# Antibody replacements against a FAS1-like dehydratase domain-containing protein

Target, a bacterial FAS1-like dehydratase domain-containing protein: MAKKLLVYDELEVGRKFKPATYTLTKETIGKYAEAVEDRNPLYLDEAQAKNSAFKGLISHPTTAAIYSLASIMTEGEMPPGGIHAKQFFEFHTPARPGDALTTTATVVDKYIKREKKYVVFETTTVNQKGEKIVTGKMTAIIPQ

Starting antibody Fv, numbered sequentially along each chain: VH: QVQLQQSGAELVKPGASVKLSCKASGYTFTDYFINWVRQRPEQGLEWIGWILVEYSFAQYNEKFKGKATLTTDTSSSTAYMQLSRLTSEDSAVYFCARKYYNEALDYWGQGTLVTVSA VL: DIVMTQSPATLSVTPGDRVSLSCRASQSIGGDLHWYQQKSHESPRLLIKYASTLQSGIPSRFSGSGSGSDFTLSINSVEPEDVGVYYCQNVYGMPPTFGAGTKLELK

Folding the sequences together gives this model.
Amino acid sequence: MAKKLLVYDELEVGRKFKPATYTLTKETIGKYAEAVEDRNPLYLDEAQAKNSAFKGLISHPTTAAIYSLASIMTEGEMPPGGIHAKQFFEFHTPARPGDALTTTATVVDKYIKREKKYVVFETTTVNQKGEKIVTGKMTAIIPQ
Amino acid sequence: QVQLQQSGAELVKPGASVKLSCKASGYTFTDYFINWVRQRPEQGLEWIGWILVEYSFAQYNEKFKGKATLTTDTSSSTAYMQLSRLTSEDSAVYFCARKYYNEALDYWGQGTLVTVSA
Amino acid sequence: DIVMTQSPATLSVTPGDRVSLSCRASQSIGGDLHWYQQKSHESPRLLIKYASTLQSGIPSRFSGSGSGSDFTLSINSVEPEDVGVYYCQNVYGMPPTFGAGTKLELK
């Protein structure tokens, strides 16, 4: 079944997207750490991680690339010709194995520059305790 | 001056439902979570759940899933908790309290007494 | 659920005493513990965040210490208005759980 496409004219500033929850696993943490070639024991070695300031395994910060757009993606896909132009993350509390990570998103800006249609989204991800995990700002070009 | 003003005492029959309110003032309501806490005589404090006000997104203690439902009305800066299928075990004082993300419960309402008549 | 055990259940003191209230977690919770005071017929009041950070507006006679599974709330010179029940709260796990409380009373 074809998913709805994001449409520039429907992305008004202030539009809020439905929250989406992603469950983070030890497997995902490990696979991501290996994929980015960062084998820090904080991501891979439970015993060493427990003796750290974090008191247990944590995910690599940019694992956020997996879940930070989940809220937007539940309501639409990038249309053909769409571009993820910029991505900014601000990391707060580390995400851990077993966390239920809920991301919310809001359109915060839109503009036309050099005939291209830009939309800026802000995202916030919290864990099951309501702790702030990561905030993001994503700029997309949406040709439709 | 931050204030959470809770609705008045409730006397209800077993099996009924009740909806408690918590009206916020003195701060930006949508920037905070509202938490709900139960205090039964001789049993101390129990966390019920929180609601992230801006997005009406709630999380519950498993013990209270199906019992409590958290909602908000941002136009009136009011949080609500509905308690359903009440029994005598639900007789308690119910508090609302605000929380900023990783912070603690820094301001509490005065509490609402719910009495479920046997 | 993480069980928080507070001791003693009741502590009778004289104004000016230095007192310590114990809170023990059933597993390590790092520093993820808050302390609240509840006076008779009032709502709880936040005293200490994250084991040791004094909340704004709380008198400096209150302090918190500990990490892992053993935590202490200290009052270095008890005043009559400190009468009430003191609760610790675990915020490491879900659900965040409270201890049964320590009642502080005057002799």

All structures and binding effects described here are computational predictions, with no experimental measurement behind them.

## VH Tyr55Ala/Asn102Ala

Problem: What happens when alanine replaces both Tyr55 in CDR-H2 and Asn102 in CDR-H3?

Solution: The mutant is predicted to bind more weakly, so the starting design remains the reference, the design on which the next mutant is built. VH Ala55 still reaches target Thr104 but loses the Lys16 contact and the hydrogen bond to Thr106. VH Ala102 gives up hydrogen bonds to target Thr93 and the Lys132 backbone, and VH Glu54 also loses target Lys16. Either replacement could be responsible.

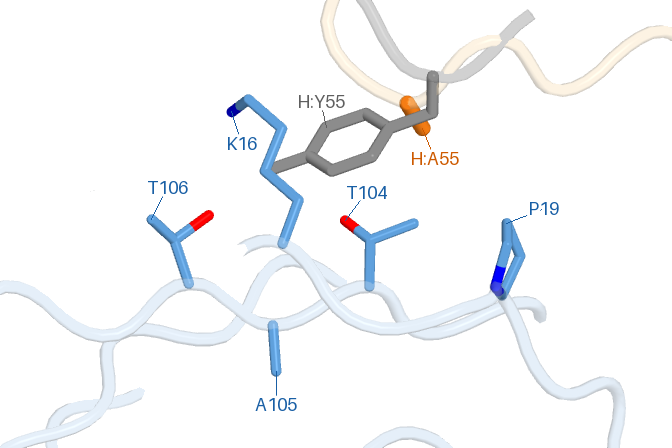
VH Tyr55Ala near target Lys16, Thr104 and Thr106, with the old side chain gray, the new one orange and target residues blue. Each close-up shows one of several predicted models, with close polar atoms joined by dashes; a bond that most other predictions lack is treated as absent in the text.

## VH Lys99Gly/Tyr101Glu

Problem: How does CDR-H3 respond to glycine at 99 and glutamate at 101?

Solution: The pair is predicted to be severely damaging and is dropped. In the reference, VH Tyr101 rests against target Val126 and Lys132, while VH Lys99 only grazes target Lys129. The mutant cannot be placed reliably on the target, so lost aromatic packing and a looser loop are only possible explanations.

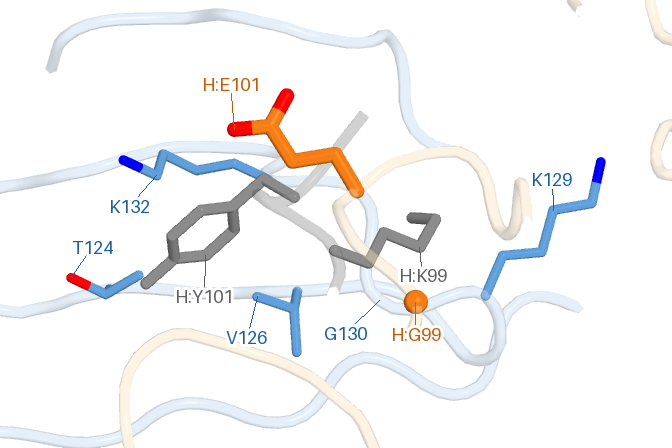
VH Lys99Gly/Tyr101Glu with target Val126, Lys129 and Lys132.

## VL Met94Tyr

Problem: What does an aromatic ring do in place of this CDR-L3 methionine?

Solution: It is predicted to be advantageous, and the mutant becomes the reference. Both side chains lie against target loop residues Gln128 and Lys129. Since the partners are unchanged, the gain may come from a flatter, less flexible side chain covering them better.

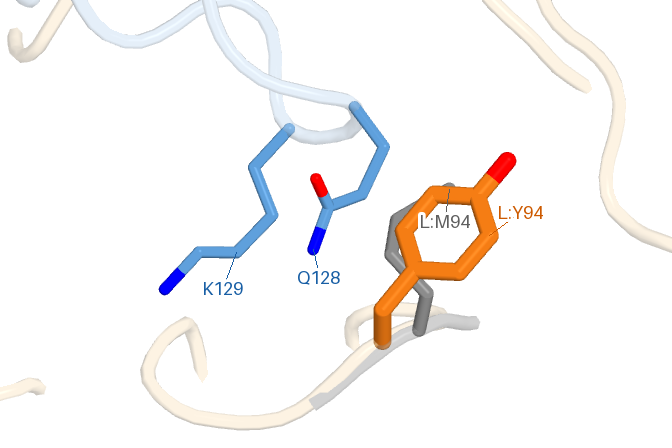
VL Met94Tyr beside target Gln128 and Lys129.

## VL Tyr92Pro

Problem: What follows from putting proline at 92 in CDR-L3?

Solution: Weaker binding is predicted, and the reference stands. VL position 92 keeps its backbone hydrogen bond to target Lys129, but neighbouring VL Val91 loses its own. Proline restricts backbone geometry and may turn that neighbour away from the lysine.

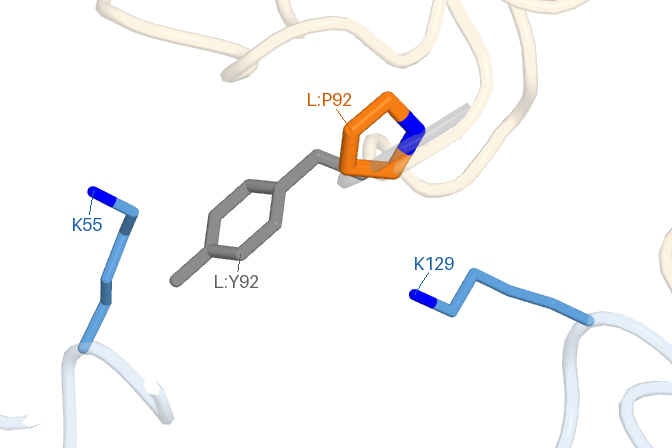
VL Tyr92Pro with target Lys55 and Lys129.

## VH Tyr55Trp/VL Tyr92Trp

Problem: How do tryptophans compare with these tyrosines in CDR-H2 and CDR-L3?

Solution: This mutant is predicted to bind more tightly, and both replacements are carried forward. VH Trp55 retains contact with target Lys16, Pro19 and Thr104, though the hydrogen bond to Thr106 disappears. VL Trp92 keeps the backbone bond to target Lys129 and also reaches Lys55 and Arg96. Broader ring surfaces may outweigh the lost bond, but neither replacement can be credited alone.

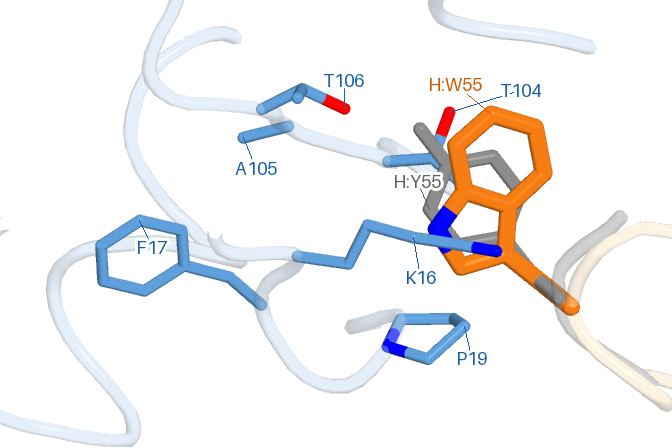
VH Tyr55Trp among target Lys16, Pro19, Thr104 and Thr106.

## VH Phe33Leu

Problem: Does it matter whether this hydrophobic CDR-H1 residue is aromatic?

Solution: Leucine is predicted to be damaging, so VH Phe33 stays. Both residues touch target Gly130, leaving no obvious lost contact to blame. Because glycine leaves its backbone exposed, a flat ring may cover it better than branched leucine does.

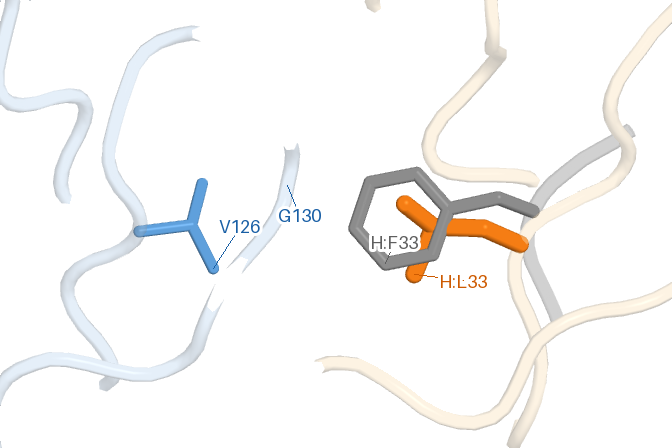
VH Phe33Leu near target Val126 and Gly130.

## VH Gln59Trp/VL Ile29Trp

Problem: What is the effect of tryptophan at 59 in CDR-H2 and 29 in CDR-L1?

Solution: Tighter binding is predicted, making this mutant the reference. VH Gln59 contacts only target Gln128, whereas the larger tryptophan also spans Thr21 and Ala100. VL position 29 makes no lasting target contact with either side chain. The wider footprint suggests VH Trp59 as the contributor, although the replacements are not tested separately.

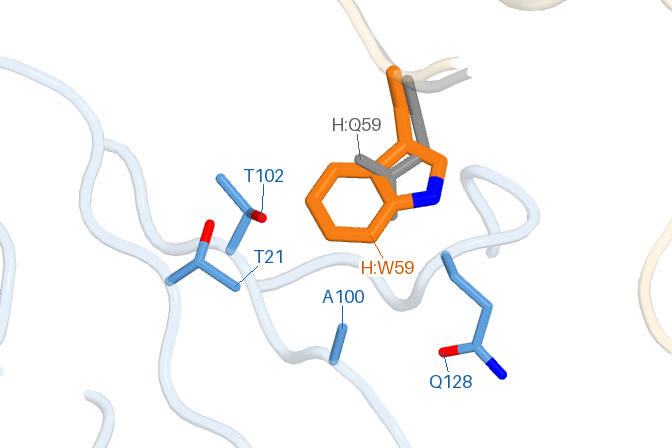
VH Gln59Trp with target Thr21, Ala100 and Gln128.

## VH Tyr101His

Problem: How does histidine fare in place of this CDR-H3 tyrosine?

Solution: The mutant is predicted to bind more weakly and is set aside. VH His101 still meets target Lys132 but no longer reaches Val126. Its smaller, more polar ring is probably a poorer partner for that hydrophobic strand residue.

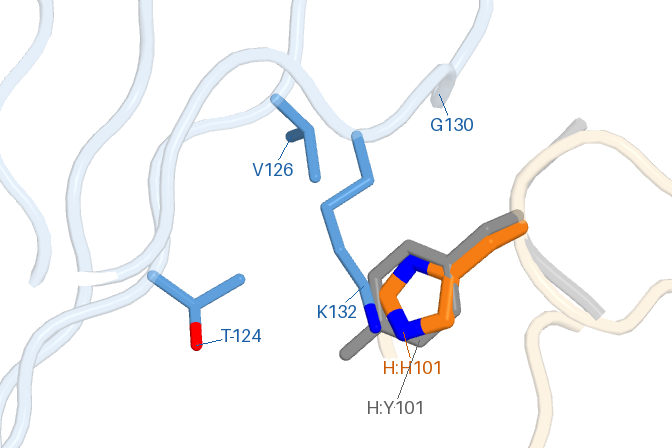
VH Tyr101His beside target Val126 and Lys132.

## VH Phe57Trp

Problem: What comes of enlarging the ring at 57 in CDR-H2?

Solution: The replacement is predicted to be tolerated, with binding essentially unchanged, and the reference keeps VH Phe57. Either ring sits against target Pro19 and Thr102. Phenylalanine may already cover the useful surface, as the extra bulk finds no new partner.

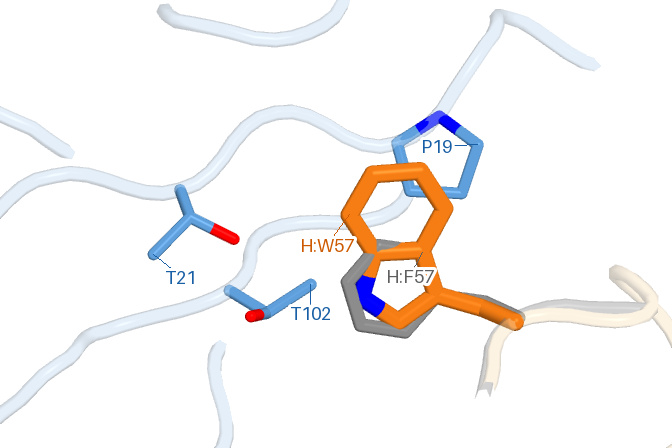
VH Phe57Trp near target Pro19 and Thr102.

## VH Glu54Asp/Lys99Asn

Problem: What happens with a shorter acid in CDR-H2 and a neutral amide in CDR-H3?

Solution: Together they are predicted to be damaging, and neither is kept. VH Asp54 preserves the salt bridge to target Lys16 but exchanges glutamate's packing for a backbone hydrogen bond. VH Asn99 loses a marginal contact with target Lys129. The cost could reflect the acid's shorter reach or a role for VH Lys99 in supporting its own loop.

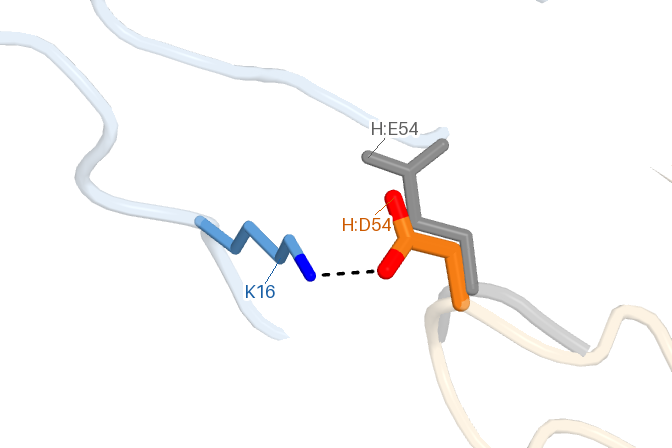
VH Glu54Asp with target Lys16.

## VH Trp50Tyr/VL Tyr94Val

Problem: How do smaller side chains behave at these CDR-H2 and CDR-L3 positions?

Solution: The mutant is predicted to bind much more weakly, leaving the reference in place. VH Tyr50 still contacts target Gln128, Lys129 and Gly130 and bonds to the Gln128 backbone. VL Val94 likewise keeps target Gln128 and Lys129, while VH Trp59 loses target Thr21. These contacts hardly explain so large a drop, though smaller residues may fit less snugly around the same loop.

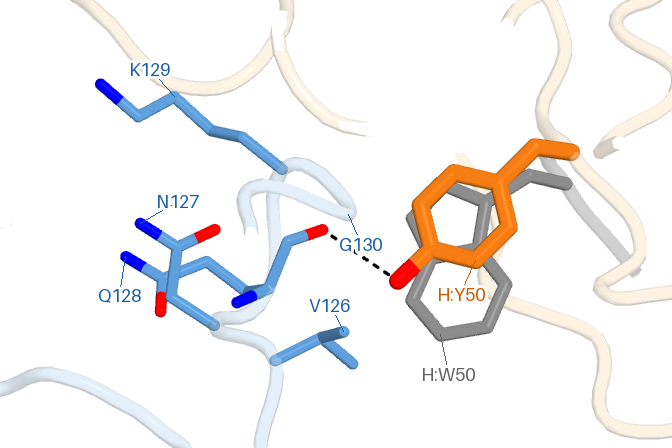
VH Trp50Tyr alongside target Gln128, Lys129 and Gly130.

## VH Phe57Gln/VL Trp92Met

Problem: What if flexible side chains replace these CDR-H2 and CDR-L3 rings?

Solution: Far weaker binding is predicted, and the pair is discarded. In the reference, VH Phe57 covers target Pro19 and Thr102, and the VL Trp92 backbone bonds to target Lys129. The mutant's modelled position is too uncertain to assign contacts. Aromatic rings stack well against proline, so losing that pairing is one plausible cause.

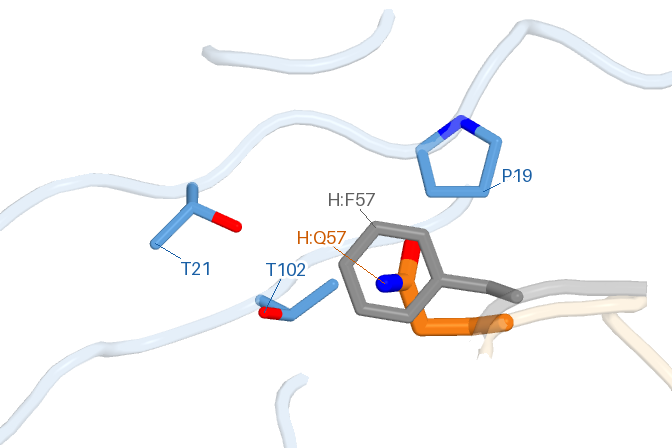
VH Phe57Gln with target Pro19 and Thr102.

## VL Trp92Phe

Problem: How does phenylalanine compare with tryptophan at 92 in CDR-L3?

Solution: Predicted binding is about the same, and VL Trp92 is retained. Phenylalanine loses the backbone hydrogen bond and only brushes target Lys129, suggesting that this bond is dispensable here. The tryptophan's earlier contacts with target Lys55 and Arg96 are already absent from the reference.

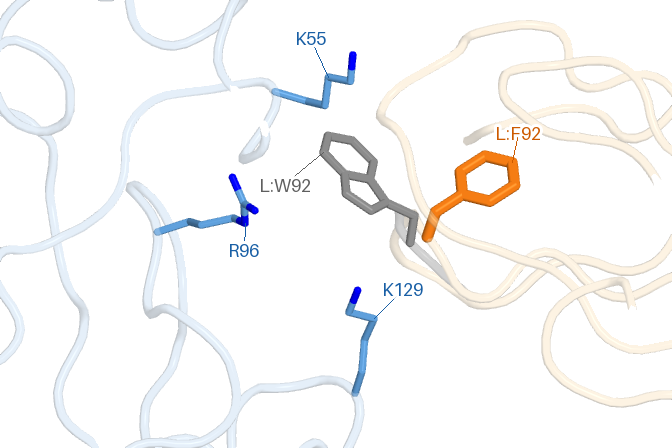
VL Trp92Phe with target Lys55, Arg96 and Lys129.

## VH Glu54Ala/Asn102Leu

Problem: What results from making these CDR-H2 and CDR-H3 positions nonpolar?

Solution: The combination is predicted to be strongly damaging and is not adopted. VH Ala54 cannot form the salt bridge to target Lys16. VH Leu102 still lies against target Glu131 but loses the hydrogen bonds to Thr93 and the Lys132 backbone. Hydrophobic contact apparently cannot compensate, though each replacement's share is unknown.

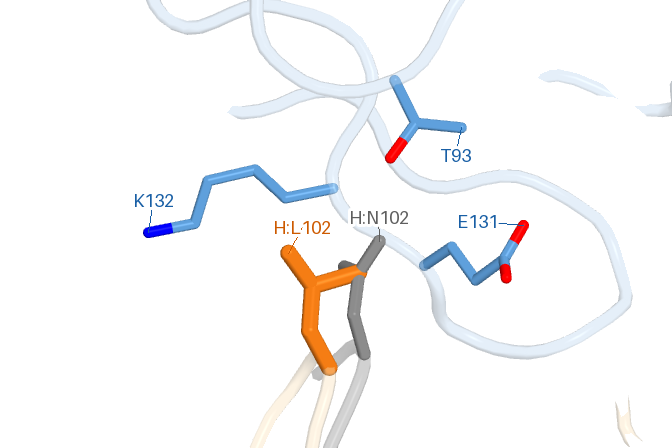
VH Asn102Leu near target Thr93, Glu131 and Lys132.

## VH Tyr101Phe/VL Gly93Pro

Problem: What happens when CDR-H3 loses a hydroxyl and CDR-L3 gains a proline?

Solution: This mutant is predicted to bind far more weakly, so the reference is unchanged. VH Phe101 keeps target Val126 and Lys132. VL Pro93 loses glycine's faint contact with target Lys129, VL Trp92 loses its bond to that lysine, and VH Trp59 leaves target Thr21. Because VL Trp92Phe tolerates losing the same bond, wider distortion by proline seems plausible, but the missing hydroxyl may also matter.

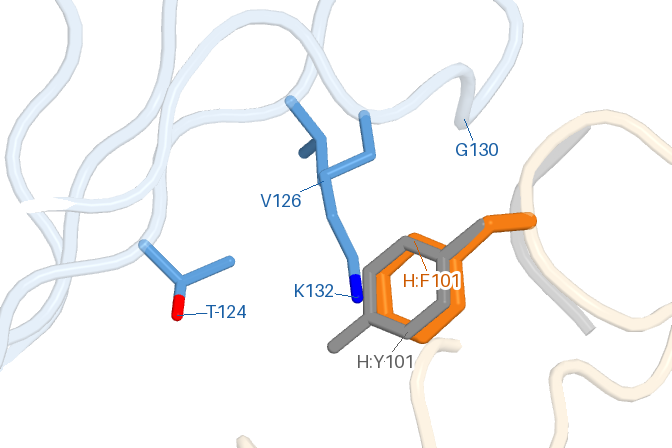
VH Tyr101Phe beside target Val126 and Lys132.

## VH Tyr55Trp/Gln59Trp with VL Ile29Trp/Tyr92Trp/Met94Tyr

The best design overall carries these five replacements. It has a confidently modelled interface and is predicted to bind much more tightly than the starting antibody.

Final sequence: VH: QVQLQQSGAELVKPGASVKLSCKASGYTFTDYFINWVRQRPEQGLEWIGWILVEWSFAWYNEKFKGKATLTTDTSSSTAYMQLSRLTSEDSAVYFCARKYYNEALDYWGQGTLVTVSA VL: DIVMTQSPATLSVTPGDRVSLSCRASQSWGGDLHWYQQKSHESPRLLIKYASTLQSGIPSRFSGSGSGSDFTLSINSVEPEDVGVYYCQNVWGYPPTFGAGTKLELK

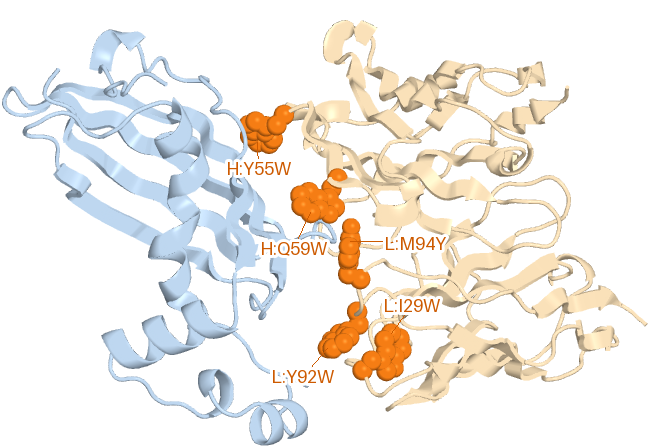
The final complex, with the target pale blue, the binder pale orange and side chains that differ from the start as orange spheres.

## What this target wants from a binder

The predictions favor aromatic cover around the target loop from Gln128 to Gly130, supplied by VH Phe33, VH Trp50 and VL Tyr94. They also favor rings over the nearby surface: VH Trp55 at target Lys16, Pro19 and Thr104, VH Trp59 at target Thr21 and Ala100, and VH Tyr101 at target Val126 and Lys132. Phenylalanine and tryptophan serve about equally at VH 57 and VL 92.

The favored polar partners are VH Glu54 for target Lys16, VH Asn102 for target Thr93 and the Lys132 backbone, and the CDR-L3 backbone for target Lys129. Many of these preferences rest on paired replacements and remain tentative individually. Overall, the predictions favor keeping those polar partners, avoiding proline at VL 92 and 93, and avoiding small or nonaromatic substitutes for the interface rings.